Antibody Fv substitutions at the interface with BUCNMO_363

The target is the nucleoid-associated protein BUCNMO_363: MFTKDKINNLMQQAQQMQDKMSQLQEEMAKIEVTGESGAGLVKVTINGIHNCKRVEIDQTLLEDDKEIIEDLATAAFNDAARRIAEEQKKRMSMLSTNTQIPTGFNFPFNF

The starting Fv has a heavy chain (HC) and a light chain (LC), each numbered sequentially: VH: EVTLKESGPALVKPTQTLTLTCTFSGFSLSKSAQEPGWIRQPPGKALEWLANINRDDEKYYNPSLKNRLTISKDTSKNQVVLTMTNMDPVDTATYYCARLPAGLIHVWGQGTMVTVSS VL: DIQMTQSPSSLSASVGDRVTITCLASEDIDYDLAWYQQKPGKAPKLLIYAADLLKSGVPSRFSGSGSGTDYTLTISSLQPEDFATYYCQQYRKIPYTFGGGTKVEIK

A model of the two together, with the target as the first chain:
């Protein structure tokens, strides 16, 4: 059975966590990563909420097989997605270090 | 459709120089970002990368063999040439030409078997 | 040089079995891993690139997984036409290197 003071402390901690999570989501939207493939022949830039900001394709690929362009673009996007996932993990860990977050809390971004 | 065809001798004597030619069809070597190159496979054994050459004529060699290998391209004939000096019976293998942009082998030739024996 | 250790060297399985082949790199290759299928007397054929991406035209029963140094090729339901030798290859660093191969035989 929780006392009234313990319930109020838990509610305050939950509100502080929600405020920090909202701020983190806003900060993630401003963060961009660039994934690459083919030693930089294709580059894909996405932000922390998974909006694609730019696709860069080396001019020489435009005179080559469509299939290689498609393969390299797929690999570059997946590289960018992994980099964003690392940024989310890093920032969630920093949040966990600075607050008392229950084990198993899920980051709200869709992965 | 892009195709690759290897040509060269099937039999080479020890100490001789092997010259292999790969002829490309369906694209231009002068325009392609894909790096043509060579891989070999001794009978019943694993594959071994030998060399590749990029659009800017930069050449890359397997360090264990680089003193024996020369790769060049002739864009007017749409061909890539590999020479390998001082052949030895251990160099008996099927030699493949390939397209390996950034080291990933997208397209293989059919291969040409080279036997090195007295 | 990055050494690629592939296991098993051979296996026998029945049609419909799930087959797993593993490839261990001597250092982190950061998803720069390909899988090739080679049938007797033929050139290798690219199946999977970037560790887990299926090359177009390759049946969906093939899949790749892994990260870092540890990678796996899986055939979810082995078919008679999957009898072949399979090779992994890293393309992170020159010299590009291959695993020793896994010969898959159908019972």
């Amino acid at each position: 059975m929780f006392t009234k003071d313990k319930i109020n402390n838990l509610m305050q901690q939950a509100q502080q966590m929600q405020d920090k999570m909202s701020q983190l989501q806003e900060e993630m939207a401003k963060i961009e990563v660039t994934g690459e493939s083919g030693a930089g022949l294709v580059k894909v830039t996405i932000n922390g909420i998974h909006n694609c900001k730019r696709v860069e394709i080396d001019q020489t690929l435009l005179e080559d097989d469509k299939e290689i362009i498609e393969d390299l673009a797929t690999a570059a996007f997946n590289d960018a997605a992994r980099r964003i996932a690392e940024e989310q993990k890093k920032r969630m860990s920093m949040l966990s270090t600075n607050t008392q977050i229950p084990t198993g809390f899920n980051f709200p971004f869709n992965f | 459709e892009v195709t690759l065809k290897e040509s060269g001798p099937a039999l080479v004597k020890p100490t001789q120089t092997l010259t292999l030619t790969c002829t490309f069809s369906g694209f231009s070597l002068s325009k392609s970002a894909q790096e043509p190159g060579w891989i070999r496979q001794p009978p019943g054994k694993a594959l071994e990368w030998l060399a590749n050459i990029n659009r800017d004529d930069e050449k890359y060699y397997n360090p264990s063999l680089k003193n024996r290998l020369t790769i060049s391209k002739d864009t007017s004939k749409n061909q890539v040439v590999l020479t390998m000096t001082n052949m030895d019976p251990v160099d008996t293998a099927t030699y493949y030409c390939a397209r390996l942009p950034a080291g990933l082998i997208h397209v293989w030739g059919q291969g040409t078997m080279v036997t090195v024996s007295s | 040089d990055i050494q690629m250790t592939q296991s098993p060297s051979s296996l026998s399985a029945s049609v419909g079995d799930r087959v797993t082949i593993t490839c261990l790199a001597s250092e982190d290759i950061d998803y720069d891993l390909a899988w090739y299928q080679q049938k007797p007397g033929k050139a290798p054929k690219l199946l999977i690139y970037a560790a887990d991406l299926l090359k177009s035209g390759v049946p969906s029963r093939f899949s790749g997984s892994g990260s870092g140094t540890d990678y796996t090729l899986t055939i979810s339901s082995l078919q008679p036409e999957d009898f072949a030798t399979y090779y992994c290859q890293q393309y992170r660093k020159i010299p590009y290197t291959f695993g020793g191969g896994t010969k898959v035989e159908i019972k």

All structures and effects described here are computed predictions, assessed at the binding interface, rather than measurements.

Step 1 combines LC L53H, K55R and S56Y. Initially, LC L53 rests against target T74 and A75, LC K55 forms salt bridges with target E67 and D71, and LC S56 grazes target E67. The combination is predicted to be strongly deleterious, and the starting design remains the incumbent. No reliable pose emerges, so the cause cannot be traced to any one substitution.

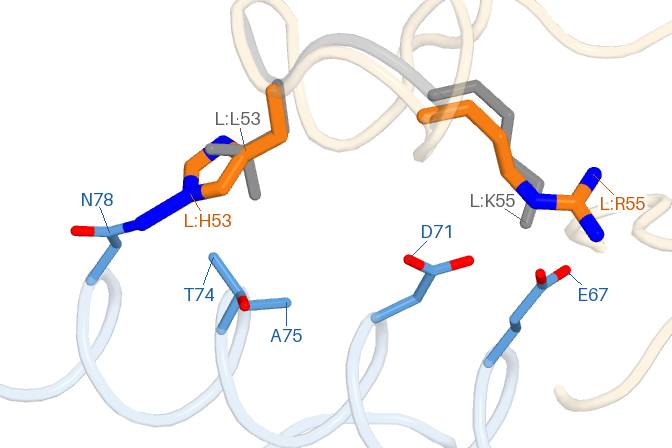
LC L53H and K55R beside target E67, D71, T74, A75 and N78, with old side chains gray, new ones orange and target residues blue. Here and below, any dashes link polar atoms that lie close in one sampled model; the text follows the consensus of the predictions, so the two can differ.

Step 2 introduces HC A33I, HC H106K and LC Y31Q. HC A33 contacts target L41 and T60, HC H106 lies against target I68, and LC Y31 against target R82. Predicted affinity is far lower, and the set is dropped. The variant cannot be placed with confidence, which leaves the individual contributions unresolved.

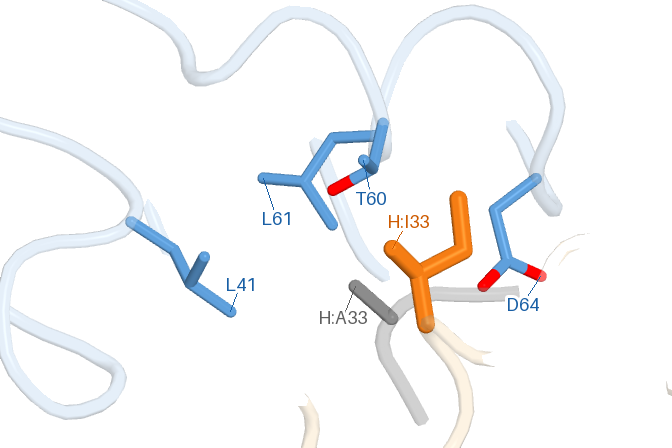
HC A33I, overlaid on the incumbent's pose, with target L41, T60, L61 and D64.

Step 3 tests HC H106V alone, replacing the histidine that touches target I68. It is predicted to be severely damaging and is discarded. There is no dependable pose to inspect, but a short, β-branched side chain may lack the reach to engage this target helix.

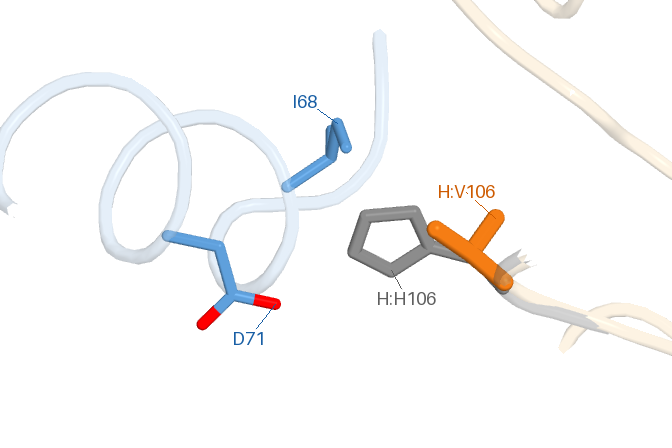
HC H106V, overlaid on the incumbent's pose, with target I68 and D71.

Step 4 pairs HC Q34M with HC H106T, at positions contacting target D64 and I68, respectively. The pair is predicted to be very harmful, and the incumbent stands. The binding mode is uncertain. Threonine resembles valine in shape and may share its shortcoming, although a contribution from the methionine is not excluded.

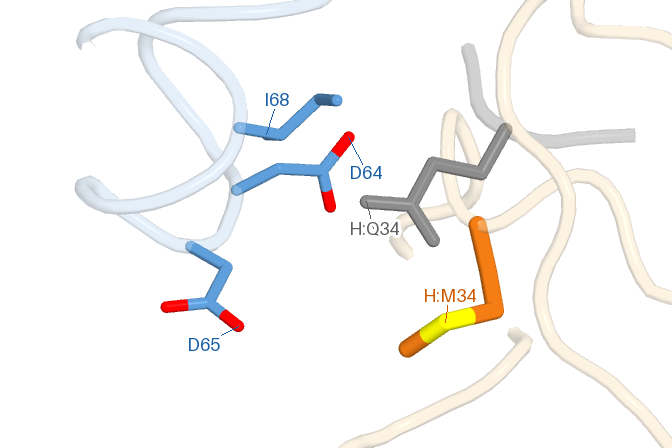
HC Q34M with target D64, D65 and I68.

Step 5 isolates LC Y31Q, removing the ring that lies against target R82. Predicted affinity is again far lower, so the tyrosine stays. No trustworthy pose results, but glutamine plausibly cannot replace the broad aromatic face offered to the arginine. This substitution could by itself account for step 2.

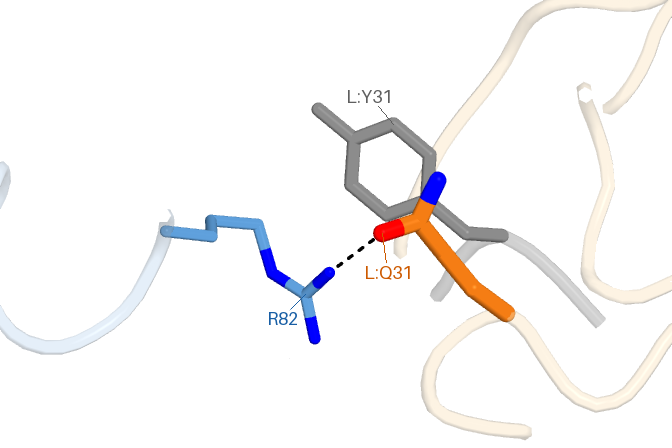
LC Y31Q with target R82.

Step 6 makes HC S32H and A102W. The serine hydrogen-bonds to target D64, and the alanine sits against target G38. The pair is predicted to be neutral and is not retained. HC W102 extends its packing to target L41, I68 and L72, while HC H32 trades the hydrogen bond for contact with target T60, and HC Q34 loses touch with target D64. Added hydrophobic packing may offset a looser hold on the acidic loop.

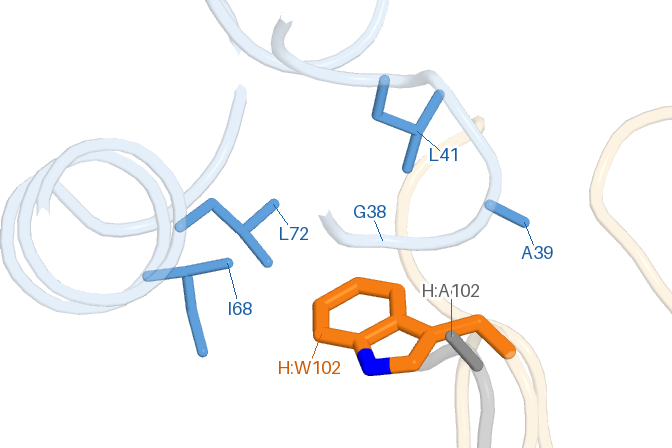
HC A102W with target G38, A39, L41, I68 and L72.

Step 7 returns to the histidine against target I68 with HC H106R. The substitution is predicted to be beneficial, and the variant becomes the incumbent. The arginine preserves that packing and adds a salt bridge to target D71. Elsewhere, the HC A33 backbone gains a hydrogen bond to target D64, and HC R99 loses its bridge to target D65. Unlike valine, arginine appears long enough to cover the hydrophobic residue and reach the acid a helical turn away.

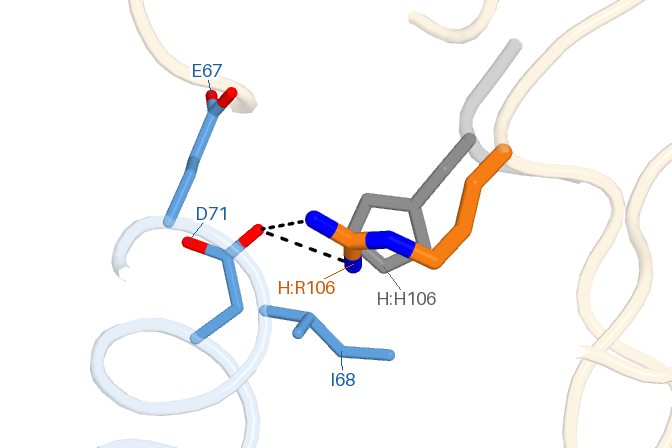
HC H106R with target E67, I68 and D71.

Step 8 combines HC K31N, HC R55Q and LC Y49T. HC K31 contacts target E63, HC R55 contacts target T60, and the framework residue LC Y49 both packs against and hydrogen-bonds to target D71. Together they are predicted to be highly damaging, and none is kept. Without a credible pose, loss of the ring and loss of positive charge near an acidic surface both remain possible causes.

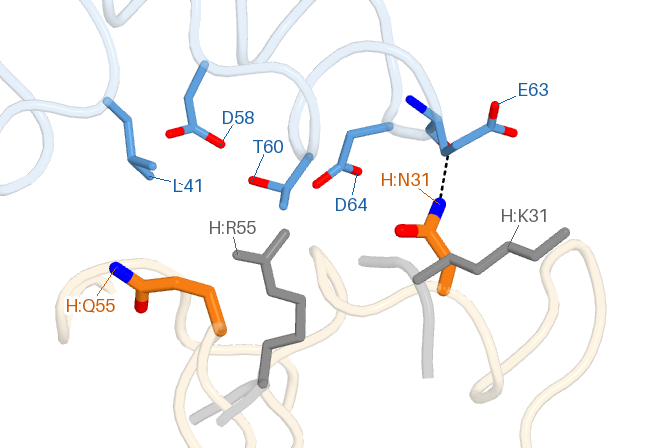
HC K31N and R55Q with target L41, D58, T60, E63 and D64.

Step 9 introduces HC S32K and P101V, replacing a hydrogen-bond partner of target D64 and a proline against target I68. Predicted affinity is higher, and both are carried forward. HC K32 hydrogen-bonds to the backbone of target E63 and lies along target E63 and D64, whereas HC V101 only brushes target L41, I68 and L72. HC Q34 exchanges packing for a hydrogen bond at target D64, and HC R106 packs less closely at target D71. A better fit to the acidic loop is a likely reason, though neither substitution is tested alone.

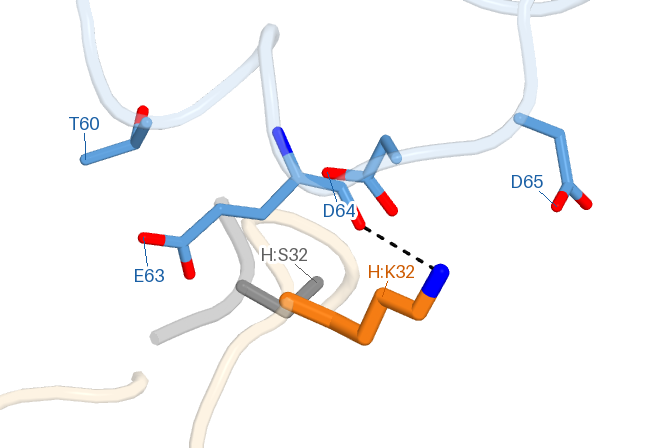
HC S32K with target T60, E63, D64 and D65.

Step 10 makes HC Q34T, HC R55S and LC Y49F. Beforehand, HC Q34 hydrogen-bonds to target D64 and touches target I68, HC R55 meets target T60, and LC Y49 hydrogen-bonds to target D71. Predicted to be advantageous, the set defines the new incumbent. HC T34 bonds to target D64 through both backbone and side chain, HC S55 makes no persistent contact, and LC F49 retains packing against target D71. HC V101 also settles against target I68, and HC R106 gains a bridge to target E67. The benefit may come from this closer heavy-chain fit, with the tyrosine hydroxyl and HC R55 apparently dispensable here.

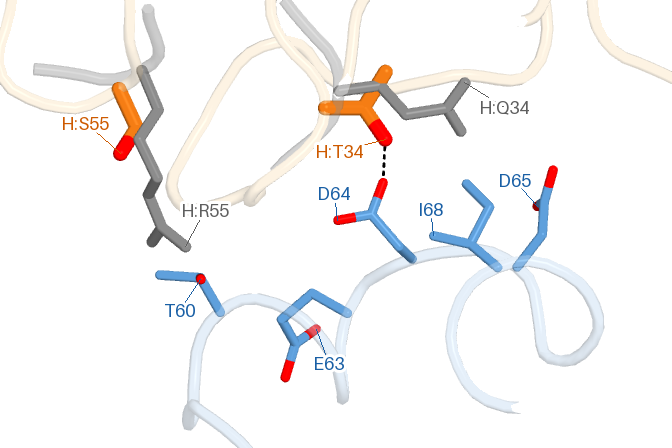
HC Q34T and R55S with target T60, E63, D64, D65 and I68.

Step 11 applies HC K32S, T34F and R106Y. The outgoing residues bond, respectively, to the target's E63 backbone, to its D64, and to its E67 and D71. The set is predicted to be tolerated, without displacing the incumbent. HC S32 hydrogen-bonds to target D64, HC F34 packs against target D64 and I68, and HC Y106 covers target I68 while hydrogen-bonding to target D71. These contacts and a bridge from LC K55 to target D71 may balance the losses, which include bonds from HC A33 and R99 to the acidic loop.

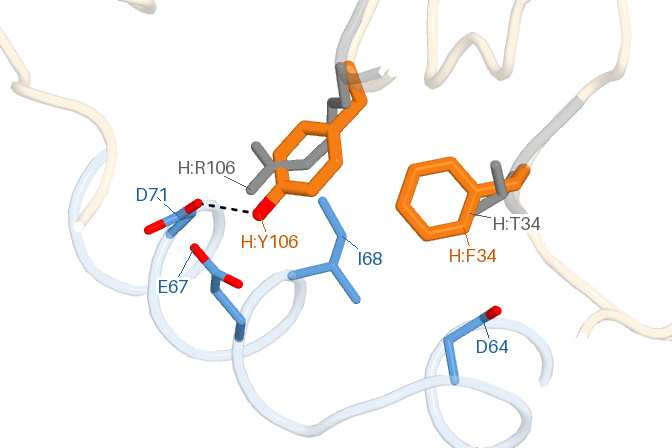
HC R106Y and T34F with target D64, E67, I68 and D71.

Step 12 pairs HC K32Q with HC A102Y, where the lysine engages target E63 and D64 and the alanine meets target G38. Predicted affinity is lower, and the pair is dropped. HC Q32 keeps the backbone hydrogen bond, and HC Y102 adds contacts with target A39 and L41. However, HC V101 leaves target I68, and the bridge from HC R99 to target D65, present again in the incumbent, breaks. These losses may outweigh the new packing, but bulk alone is a poor explanation, given the tryptophan in step 6.

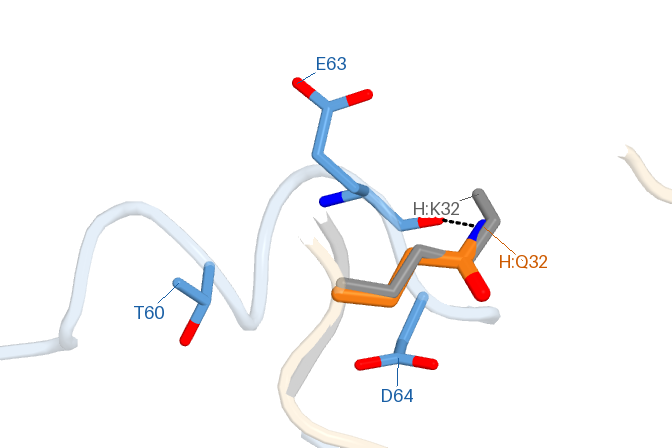
HC K32Q with target T60, E63 and D64.

Step 13 tests LC S56T, at a serine in marginal contact with target E67. The change is predicted to be harmless but brings no gain and is not adopted. The threonine hydrogen-bonds to target E67, a peripheral interaction that may offer little over bonding to water.

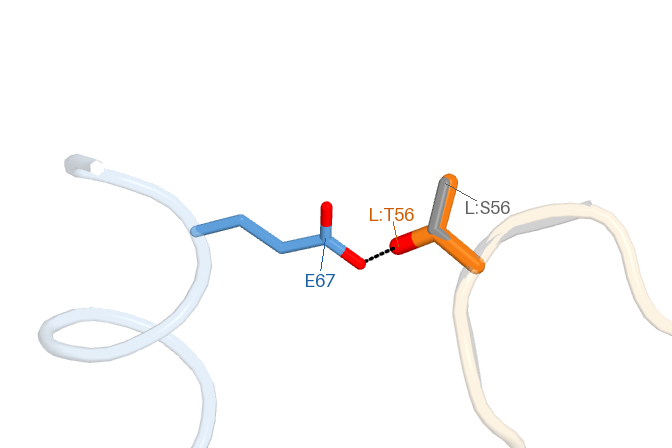
LC S56T with target E67.

Step 14 applies HC K32S and T34F, replacing the hydrogen-bond partners of target E63 and D64. The outcome is predicted to be neutral, leaving the incumbent in place. HC S32 bonds to target D64 and HC F34 rests on target D64 and I68, perhaps compensating for bonds lost by HC A33 and R99. Comparison with step 11 suggests that tyrosine and arginine serve similarly at HC 106 in this background.

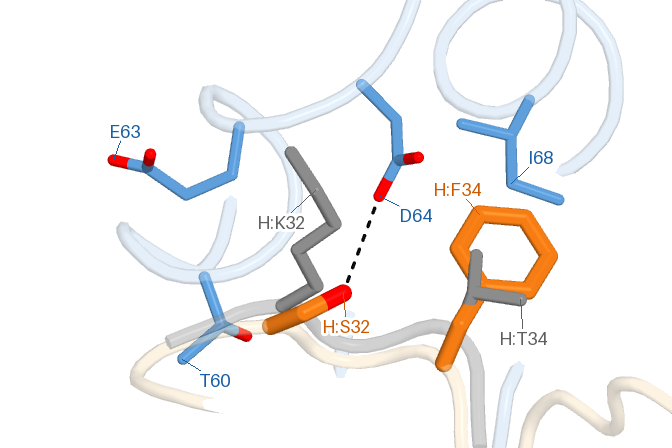
HC K32S and T34F with target T60, E63, D64 and I68.

Step 15 combines HC V101W and LC Y31E, at residues contacting target I68 and R82, respectively. The pair is predicted to be strongly deleterious and is rejected. No pose can be assigned reliably. Loss of the tyrosine ring is consistent with step 5, although crowding by the tryptophan may also contribute.

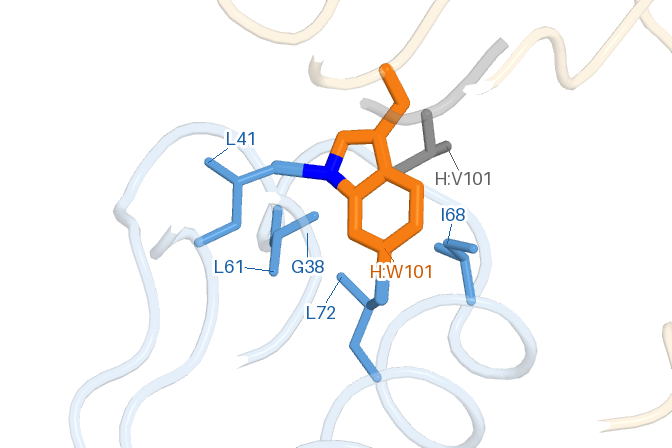
HC V101W with target G38, L41, L61, I68 and L72.

The best design is that of step 10, carrying HC S32K, Q34T, R55S, P101V and H106R with LC Y49F. Its interface is confidently modelled, and its predicted affinity is far higher than that of the starting Fv.

Its sequence is: VH: EVTLKESGPALVKPTQTLTLTCTFSGFSLSKKATEPGWIRQPPGKALEWLANINSDDEKYYNPSLKNRLTISKDTSKNQVVLTMTNMDPVDTATYYCARLVAGLIRVWGQGTMVTVSS VL: DIQMTQSPSSLSASVGDRVTITCLASEDIDYDLAWYQQKPGKAPKLLIFAADLLKSGVPSRFSGSGSGTDYTLTISSLQPEDFATYYCQQYRKIPYTFGGGTKVEIK

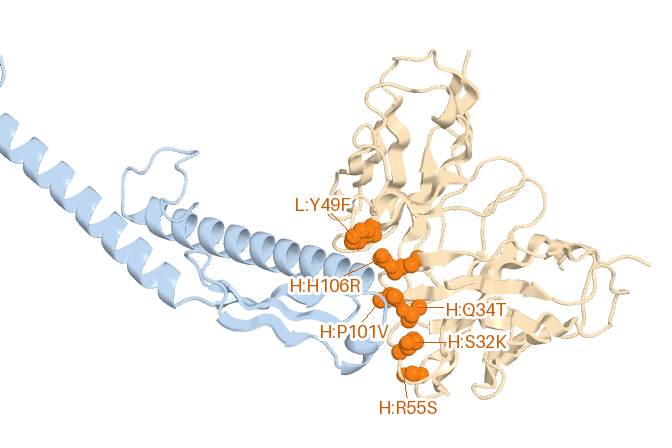
The whole final complex, with the target pale blue, the binder pale orange and side chains that differ from the start as orange spheres.

Overall, the predictions favor hydrogen-bond donors and positive charge facing the target's acidic stretch from E63 to D71, together with packing around target I68. HC K32, the HC A33 backbone, HC T34 and HC R99 converge on target D64, although serine at HC 32 with phenylalanine at HC 34 does about as well. HC 106 is best filled by a long side chain with a polar tip, such as arginine or tyrosine, that spans target I68 and D71. On the light chain, the predictions favor keeping LC Y31 against target R82 and, less certainly, a ring at LC 49, leucine at LC 53 and lysine at LC 55. They argue against short, β-branched residues at HC 106 and against glutamine, and probably glutamate, at LC 31. No variant with a large aromatic residue at HC 101 or 102 improves predicted affinity, even where it visibly adds contacts.